# Editing a minibinder against a Rhizobium VapC toxin

The starting design is a 78-residue minibinder that sets three helices against a largely helical patch on its target, a type II toxin-antitoxin system VapC family toxin from an unclassified Rhizobium.

Starting design: MSRLEALRDAVRKYGSQASMTVKGFQLLSFVSAFRSRNLERAKEILRQMSPSDRRVLREAIRRLGMDLDEFERLVREA

Target: MYLIDTNVLSEFRKLLTGRADQSFSRWFEGVAIEQLHVSVMTLFEIEYGILRLQRYDARQASVLSDWFEQAKTQMQGRIIDIDRAIALRCAALHIPDPRSRRDSFIGATALIHGLTLLTRNVGDFKGMGVEIIDPWQAPA

Backbone model:
Amino acid sequence: MYLIDTNVLSEFRKLLTGRADQSFSRWFEGVAIEQLHVSVMTLFEIEYGILRLQRYDARQASVLSDWFEQAKTQMQGRIIDIDRAIALRCAALHIPDPRSRRDSFIGATALIHGLTLLTRNVGDFKGMGVEIIDPWQAPA
Amino acid sequence: MSRLEALRDAVRKYGSQASMTVKGFQLLSFVSAFRSRNLERAKEILRQMSPSDRRVLREAIRRLGMDLDEFERLVREA
Repeated sequence: MYLIDTNVLSEFRKLLTGRADQSFSRWFEGVAIEQLHVSVMTLFEIEYGILRLQRYDARQASVLSDWFEQAKTQMQGRIIDIDRAIALRCAALHIPDPRSRRDSFIGATALIHGLTLLTRNVGDFKGMGVEIIDPWQAPA
Repeated sequence: MSRLEALRDAVRKYGSQASMTVKGFQLLSFVSAFRSRNLERAKEILRQMSPSDRRVLREAIRRLGMDLDEFERLVREA
């Protein structure tokens, strides 16, 4: 069971166009979509990016928005809210050294739900005790 | 044949630009549900799809050697 970040979800969008990274595509062939979970932090990041893009490329923003609505529909039941347990664990991840709040909420979500984090930014999550896979570098 | 190859070929044959750029989650989610015999979920996904999208799925099911009779049954029930 996996937690995916923004980069992984965005690469997923490219799978049927043939534009996705080759290593990522090979890794994905062994994965059932039902294993994929996403944090509300990732939903925030994607929505924010679409709203920003809308100001200077409305056509592309519309395409991404349609994709995002469809992705949210298919991920229904696997979108993880931030609850008390996640918030308290997130606080603990800032000790002894502060981290990015975005990264600590994602790491805390993975820890509380026992999920393996899929990310290309492996260094951002080191030391949290989260199991991490980089689909761009994973063996087939 | 991998599911990505089958879906890409099916989209190329019967799909649209939207099939490639917008509907990837929907198409992949159906194939996953159908392969795992989660037929209620597969039916839910079919209800969200256009006839063109269903044609893409039919072709992908054929290329993957999955049960076409079962697929057509789900289409009728959806």

On binder helix 1, Leu4, Leu7 and Arg8 cover target Leu15 and Leu16, while binder Arg3 forms a salt bridge with target Glu29. Helix 2 places Phe25 among target Leu9, Phe12, Ala71, Gln74 and Met75. From helix 3, Arg41 and Gln48 hydrogen-bond to target Gln74.

All structures and binding effects here are computed, not measured. Each design is compared with the working design, the best so far, which is initially the starting sequence.

## L28M and A33L

As a result of L28M and A33L, predicted affinity decreases. Binder Met28 keeps target Phe12 but trades target Phe28 for Leu15 and Leu16, and binder Leu33 leans on target Glu34. Binder Arg41 loses its hydrogen bond to target Gln74, so the new packing may not repay the losses. Neither edit is kept.

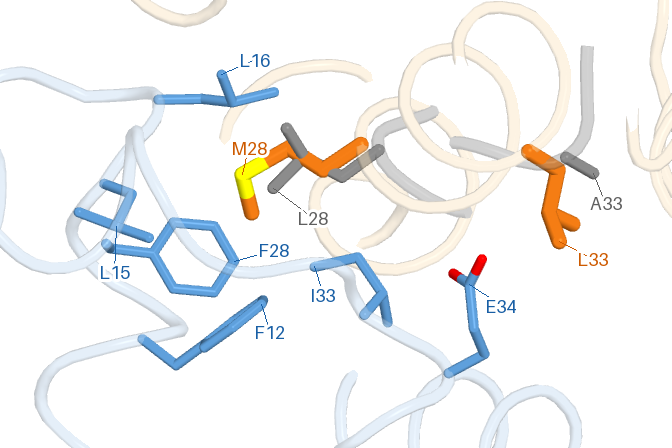
L28M and A33L near target Phe12, Phe28 and Glu34, with old side chains gray, new ones orange and target residues blue. Dashes in these pictures mark polar contacts in a single prediction; the text goes by what most predictions agree on, which may be fewer bonds.

## L4Y and L7F

For predicted binding, L4Y with L7F is strongly detrimental. The binder's leucines cover target Leu15, Leu16, Phe28 and Glu29, whereas the variant has no reliable placement. Two rings may be too bulky here.

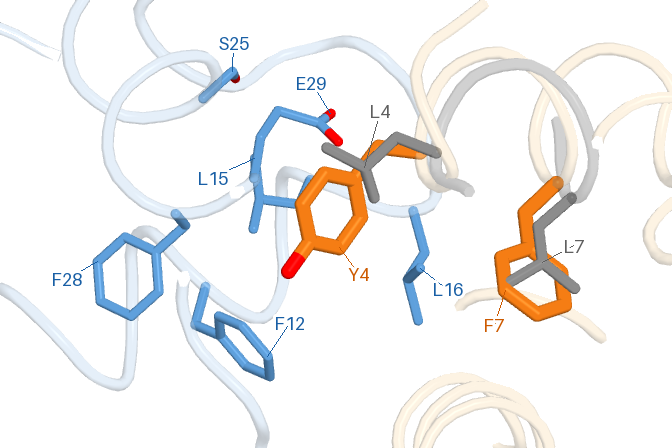
L4Y and L7F beside target Leu15, Leu16 and Phe28.

## S2T, L4V, V22P and F25M

In our computational screen, these four edits greatly weaken binding. No dependable complex emerges. Methionine removes the binder ring that sits against target Phe12 and Met75, and proline may disturb helix 2, but the effects cannot be separated.

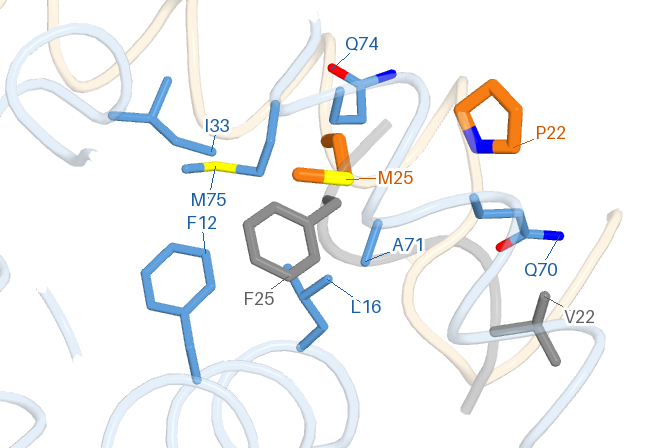
F25M and V22P with target Phe12, Ala71, Gln74 and Met75.

## L7F, F25Y, Q26A and S29E

Once these edits are in the sequence, expected affinity is much lower. The binder's position becomes uncertain. Possible costs include adding a hydroxyl in the mostly nonpolar site of binder Phe25 and trimming binder Gln26, which rests on target Gln70 and Gln74.

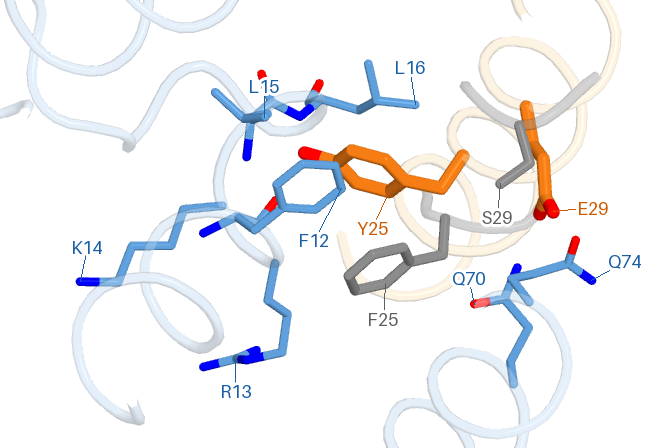
F25Y and S29E laid onto the earlier pose, near target Phe12, Gln70 and Gln74.

## R3I and S29G

The computed verdict on R3I with S29G is strongly detrimental. The variant cannot be placed reliably. Isoleucine's side chain cannot reproduce binder Arg3's hydrogen bonds to the target backbone at Phe28 and Val31, and glycine may loosen helix 2.

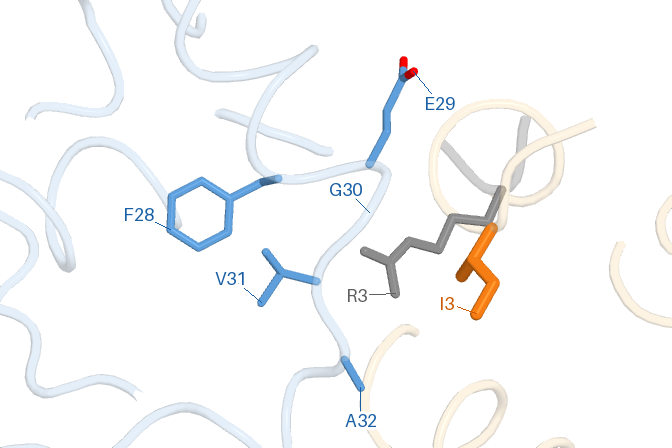
R3I beside target Phe28, Glu29 and Val31.

## L4F and G24F

With L4F and G24F, modelled affinity falls. Binder Phe24 adds packing on target Phe12, Leu15 and Leu16. However, target Glu29 loses its backbone hydrogen bond from binder position 4 and its salt bridge with binder Arg3, and binder Phe25 leaves target Met75. The added bulk may shift the binder.

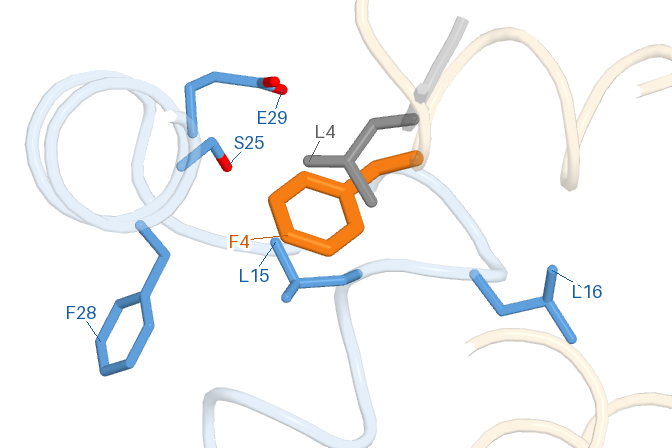
L4F against target Leu15, Phe28 and Glu29.

## R3K and A33V

For predicted binding, R3K with A33V is about neutral. Binder Lys3 keeps the hydrogen bonds to the target backbone but not the salt bridge, while binder Val33 meets target Glu34. The bridge may be dispensable, or offset by new packing. The starting sequence remains the working design.

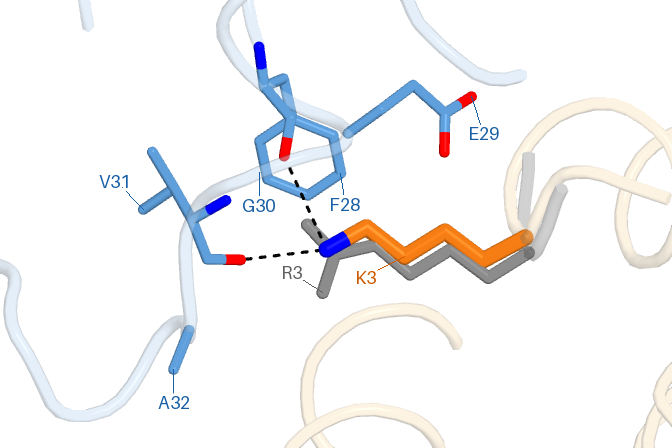
R3K beside target Phe28, Glu29 and Val31.

## I45V and Q48E

Our screen predicts that I45V with Q48E sharply weakens binding. Binder Ile45 only grazes target Gln74, while binder Gln48 hydrogen-bonds to it. The variant has no trustworthy pose, perhaps because glutamate adds charge and cannot donate a hydrogen bond.

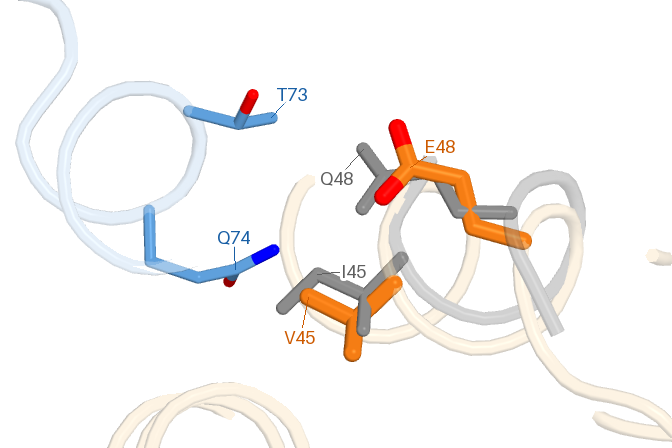
Q48E and I45V near target Thr73 and Gln74.

## L7F and R41E

Once L7F and R41E are in place, predicted affinity is far lower. No clear binding mode remains. Reversing the charge of binder Arg41 may cost its bond to target Gln74, but L7F, shared with earlier poor designs, could also be responsible.

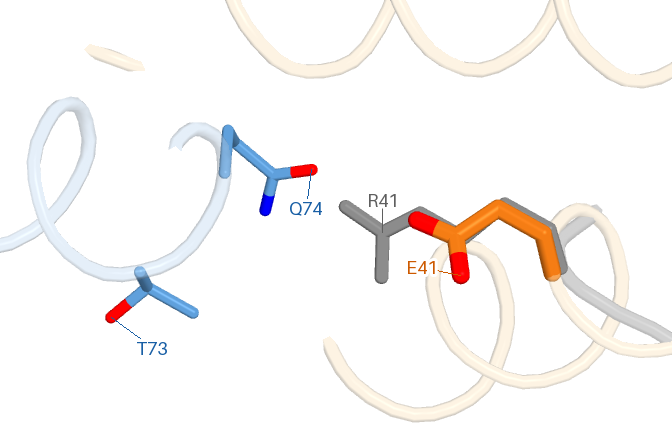
R41E laid onto the earlier pose, near target Thr73 and Gln74.

## R8N, K23S, Q26S and S32F

The prediction for this variant is strongly detrimental. Its placement is unresolved. Asparagine may fall short of the target Leu15 backbone that binder Arg8 reaches, and phenylalanine lacks the hydroxyl that binder Ser32 offers target Glu34.

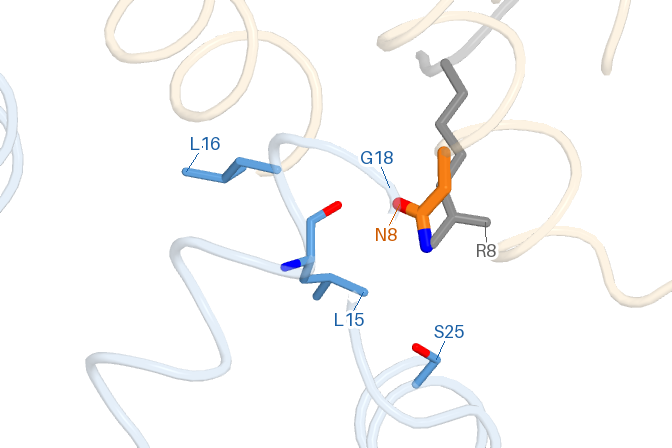
R8N near target Leu15, Leu16 and Gly18.

## S2T and F34Y

As a result of S2T and F34Y, predicted affinity increases. Binder Thr2 retains serine's hydrogen bond to target Glu29 and adds packing there, plausibly through its extra methyl. Binder Ser29 and Ser32 settle against target Gln74 and Ile33, respectively. Binder position 34 makes no lasting target contact before or after, so any contribution is probably indirect. Both edits enter the working design.

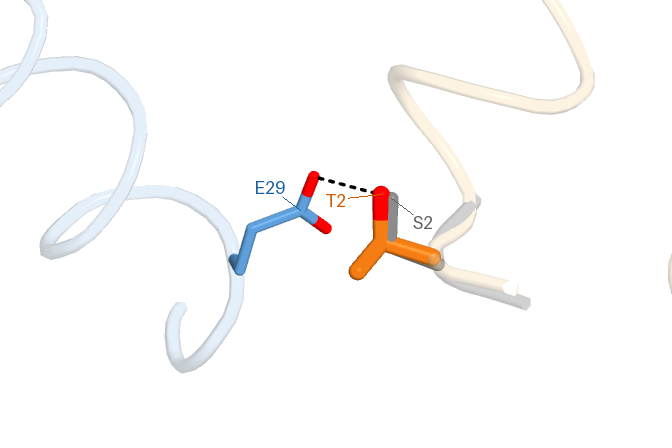
S2T beside target Glu29.

## L4Y and S29L

For modelled binding, L4Y with S29L is very harmful. Binder Leu4 fits against target Leu15, Ser25 and Glu29, and binder Ser29 against target Gln74. Enlarging both leaves no convincing complex, which suggests crowding.

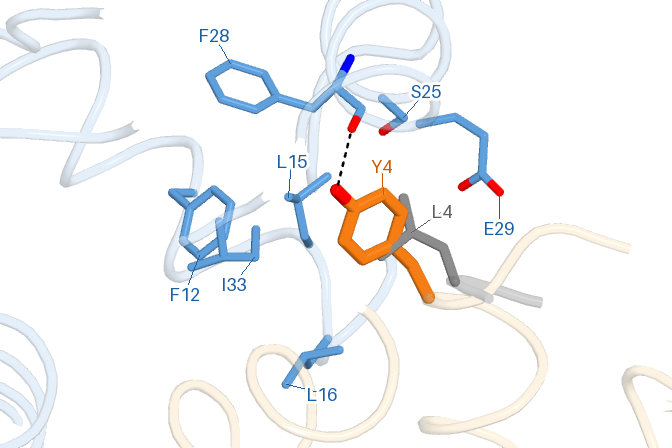
L4Y among target Leu15, Ser25, Phe28 and Glu29.

## S32N and I45Q

In the computational screen, S32N with I45Q weakens binding severely. The pose becomes unreliable. Asparagine may not fit where binder Ser32 meets target Ile33 and Glu34, and replacing binder Ile45, which hardly reaches the target, may unsettle the binder's own packing.

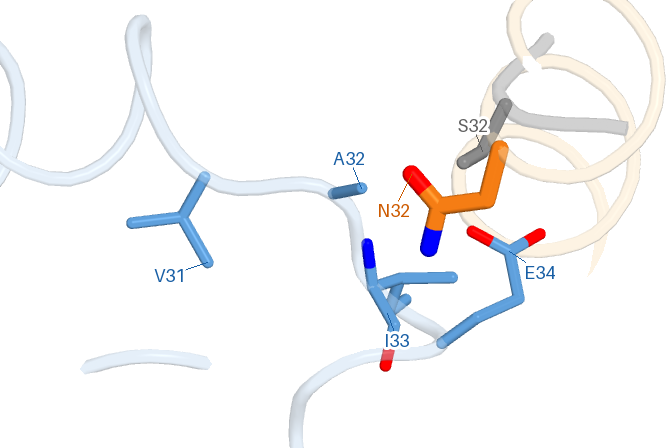
S32N laid onto the earlier pose, near target Ile33 and Glu34.

## R3Y, L4P, V22I and L28E

With these edits in the sequence, expected affinity is much lower. No well-defined complex results. Proline removes the backbone NH that binder Leu4 can offer target Glu29, and binder Glu28 would bring charge against target Phe12. Either could hurt.

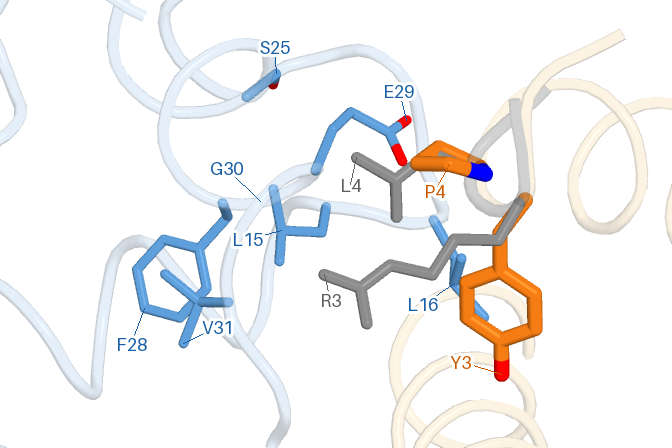
L4P and R3Y laid onto the earlier pose, near target Leu15, Phe28 and Glu29.

## Q26K and L28F

The computed verdict on Q26K with L28F is strongly detrimental. Binder Lys26 gains a hydrogen bond to target Gln70, and the new ring reaches beyond target Phe12 to target Leu15, Leu16 and Phe28. Some packing disappears, including binder Leu27 on target Leu16, but the contacts do not explain so large a drop.

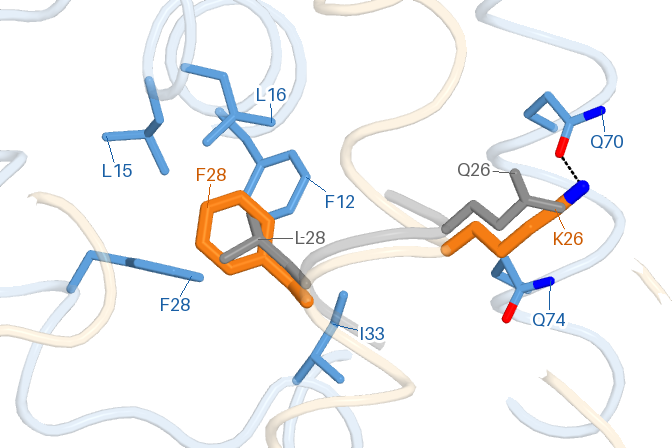
L28F and Q26K with target Phe12, Leu16, Gln70 and Gln74.

## T21E and S36W

Following T21E and S36W, modelled affinity rises. Where serine has no steady partner, binder Trp36 lies across the target's Gly30, Val31 and Ala32 and hydrogen-bonds to that valine's backbone. Binder Arg41 gains a salt bridge with target Glu34, although binder Thr2, Arg3 and Ser32 give up hydrogen bonds. Binder Glu21 only brushes the target, so tryptophan is the likelier contributor, though neither edit is tested alone. Both join the working design.

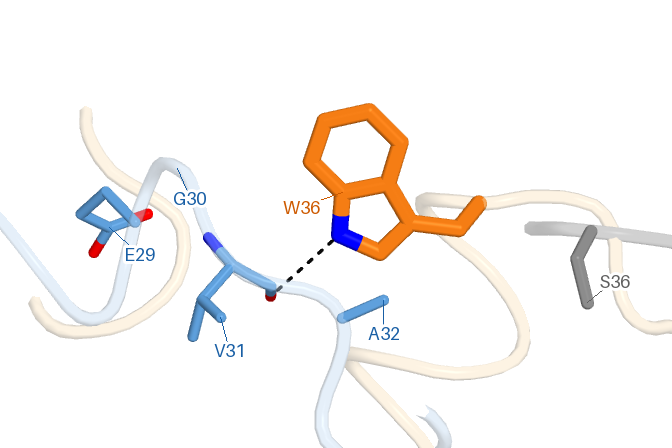
S36W beside target Gly30, Val31 and Ala32.

## L7F, Q17H, F25M and S29E

For predicted binding, this combination is highly detrimental. Binder Phe7 loses leucine's contact with target Leu16, and binder Met25 holds only target Ala71 and Gln74, releasing Leu9, Phe12, Ile33 and Met75. Binder Arg3 also loses bonds. New salt bridges, including binder Glu29 to target Arg78, apparently cannot replace the hydrophobic packing.

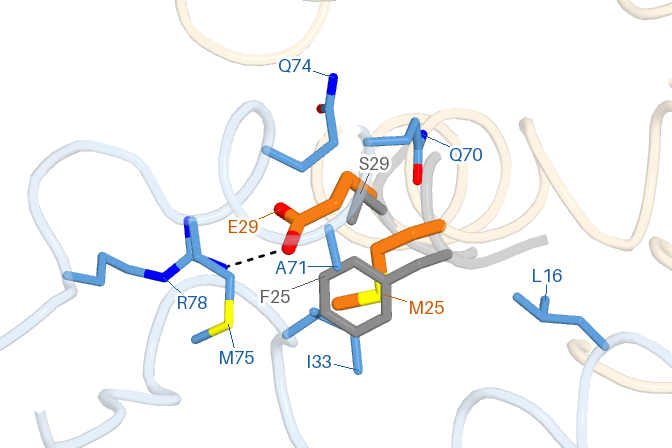
F25M and S29E with target Ile33, Ala71, Gln74 and Arg78.

## L4V and L7R

Our screen predicts much weaker binding for L4V with L7R. The binder has no assured position. Arginine puts charge where binder Leu7 touches target Leu16, and valine shortens a neighbouring contact residue; this design cannot apportion the loss.

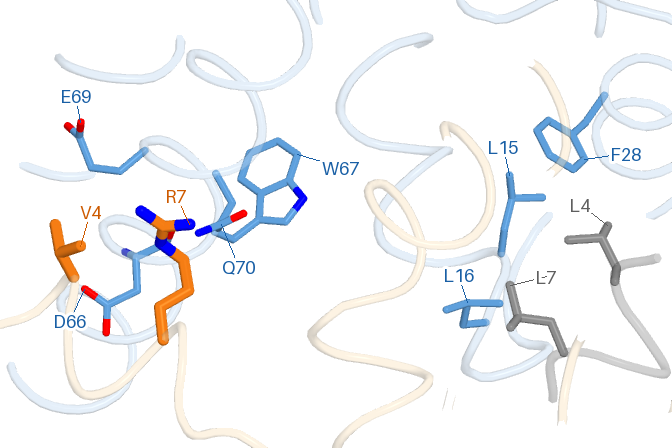
L4V and L7R laid onto the earlier pose, with target Leu15, Leu16 and Phe28.

## R3Q, L4V, M20A and L27Y

Once these edits are in the sequence, predicted affinity is higher. Binder Gln3 hydrogen-bonds to target Glu29 in place of the salt bridge. Binder Val4 still touches target Leu15 and Ser25, which suggests that L7R is the larger problem in the preceding design. Binder Ala20 largely withdraws from target Leu16 and Thr17, while binder Tyr27 stays on that leucine.

Elsewhere, binder Arg8 reaches target Gly18 and Ala20, binder Glu21 meets target Val63, and binder Arg41 no longer sits near the like charge of target Arg78. The smaller side chains may let the binder seat better. All four edits are carried forward.

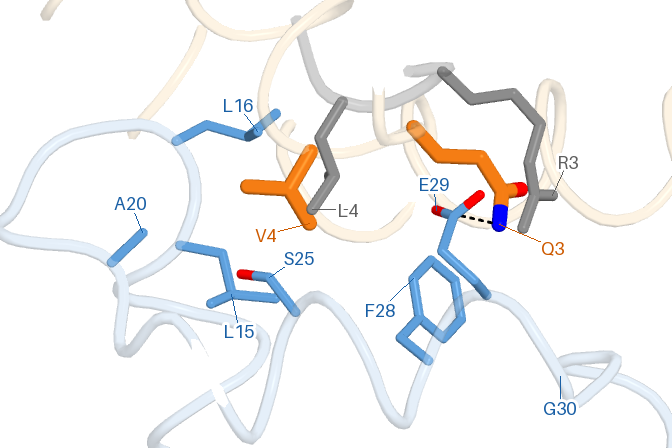
L4V and R3Q near target Leu15, Ser25, Phe28 and Glu29.

## The final design

The best design overall carries S2T, R3Q, L4V, M20A, T21E, L27Y, F34Y and S36W. It is predicted to bind far better than the start, with a confidently modelled interface.

Final sequence: MTQVEALRDAVRKYGSQASAEVKGFQYLSFVSAYRWRNLERAKEILRQMSPSDRRVLREAIRRLGMDLDEFERLVREA

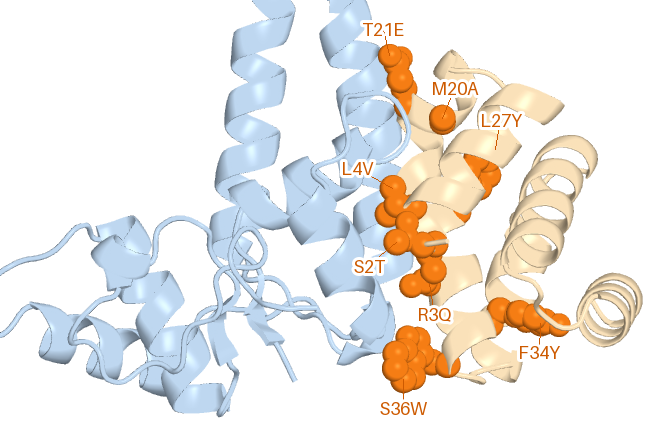
The final complex, with the target pale blue, the binder pale orange and side chains that differ from the start as orange spheres.

## What this target wants

The predictions favor a hydrophobic centre: binder Phe25 against target Leu9, Phe12, Ile33 and Met75, with leucines at binder positions 7 and 28 and valine or leucine at 4 covering target Leu15 and Leu16. Binder Tyr27 also rests on target Leu16, and binder Trp36 extends the interface over target Gly30 to Ala32.

Around this centre they favor polar side chains. Binder position 3 suits a hydrogen-bond donor near target Glu29, and it need not be charged. Binder Arg8 reaches the target backbone, small serines fit at binder positions 29 and 32, and binder Gln26, Arg41 and Gln48 surround target Gln74.

The predictions disfavor designs with aromatic rings at binder positions 4, 7 or 28, charge at 7 or 28, replacements for Phe25, glutamate at 41 or 48, or proline in the contact helices. Because every design combines edits, these preferences at single positions remain inferences.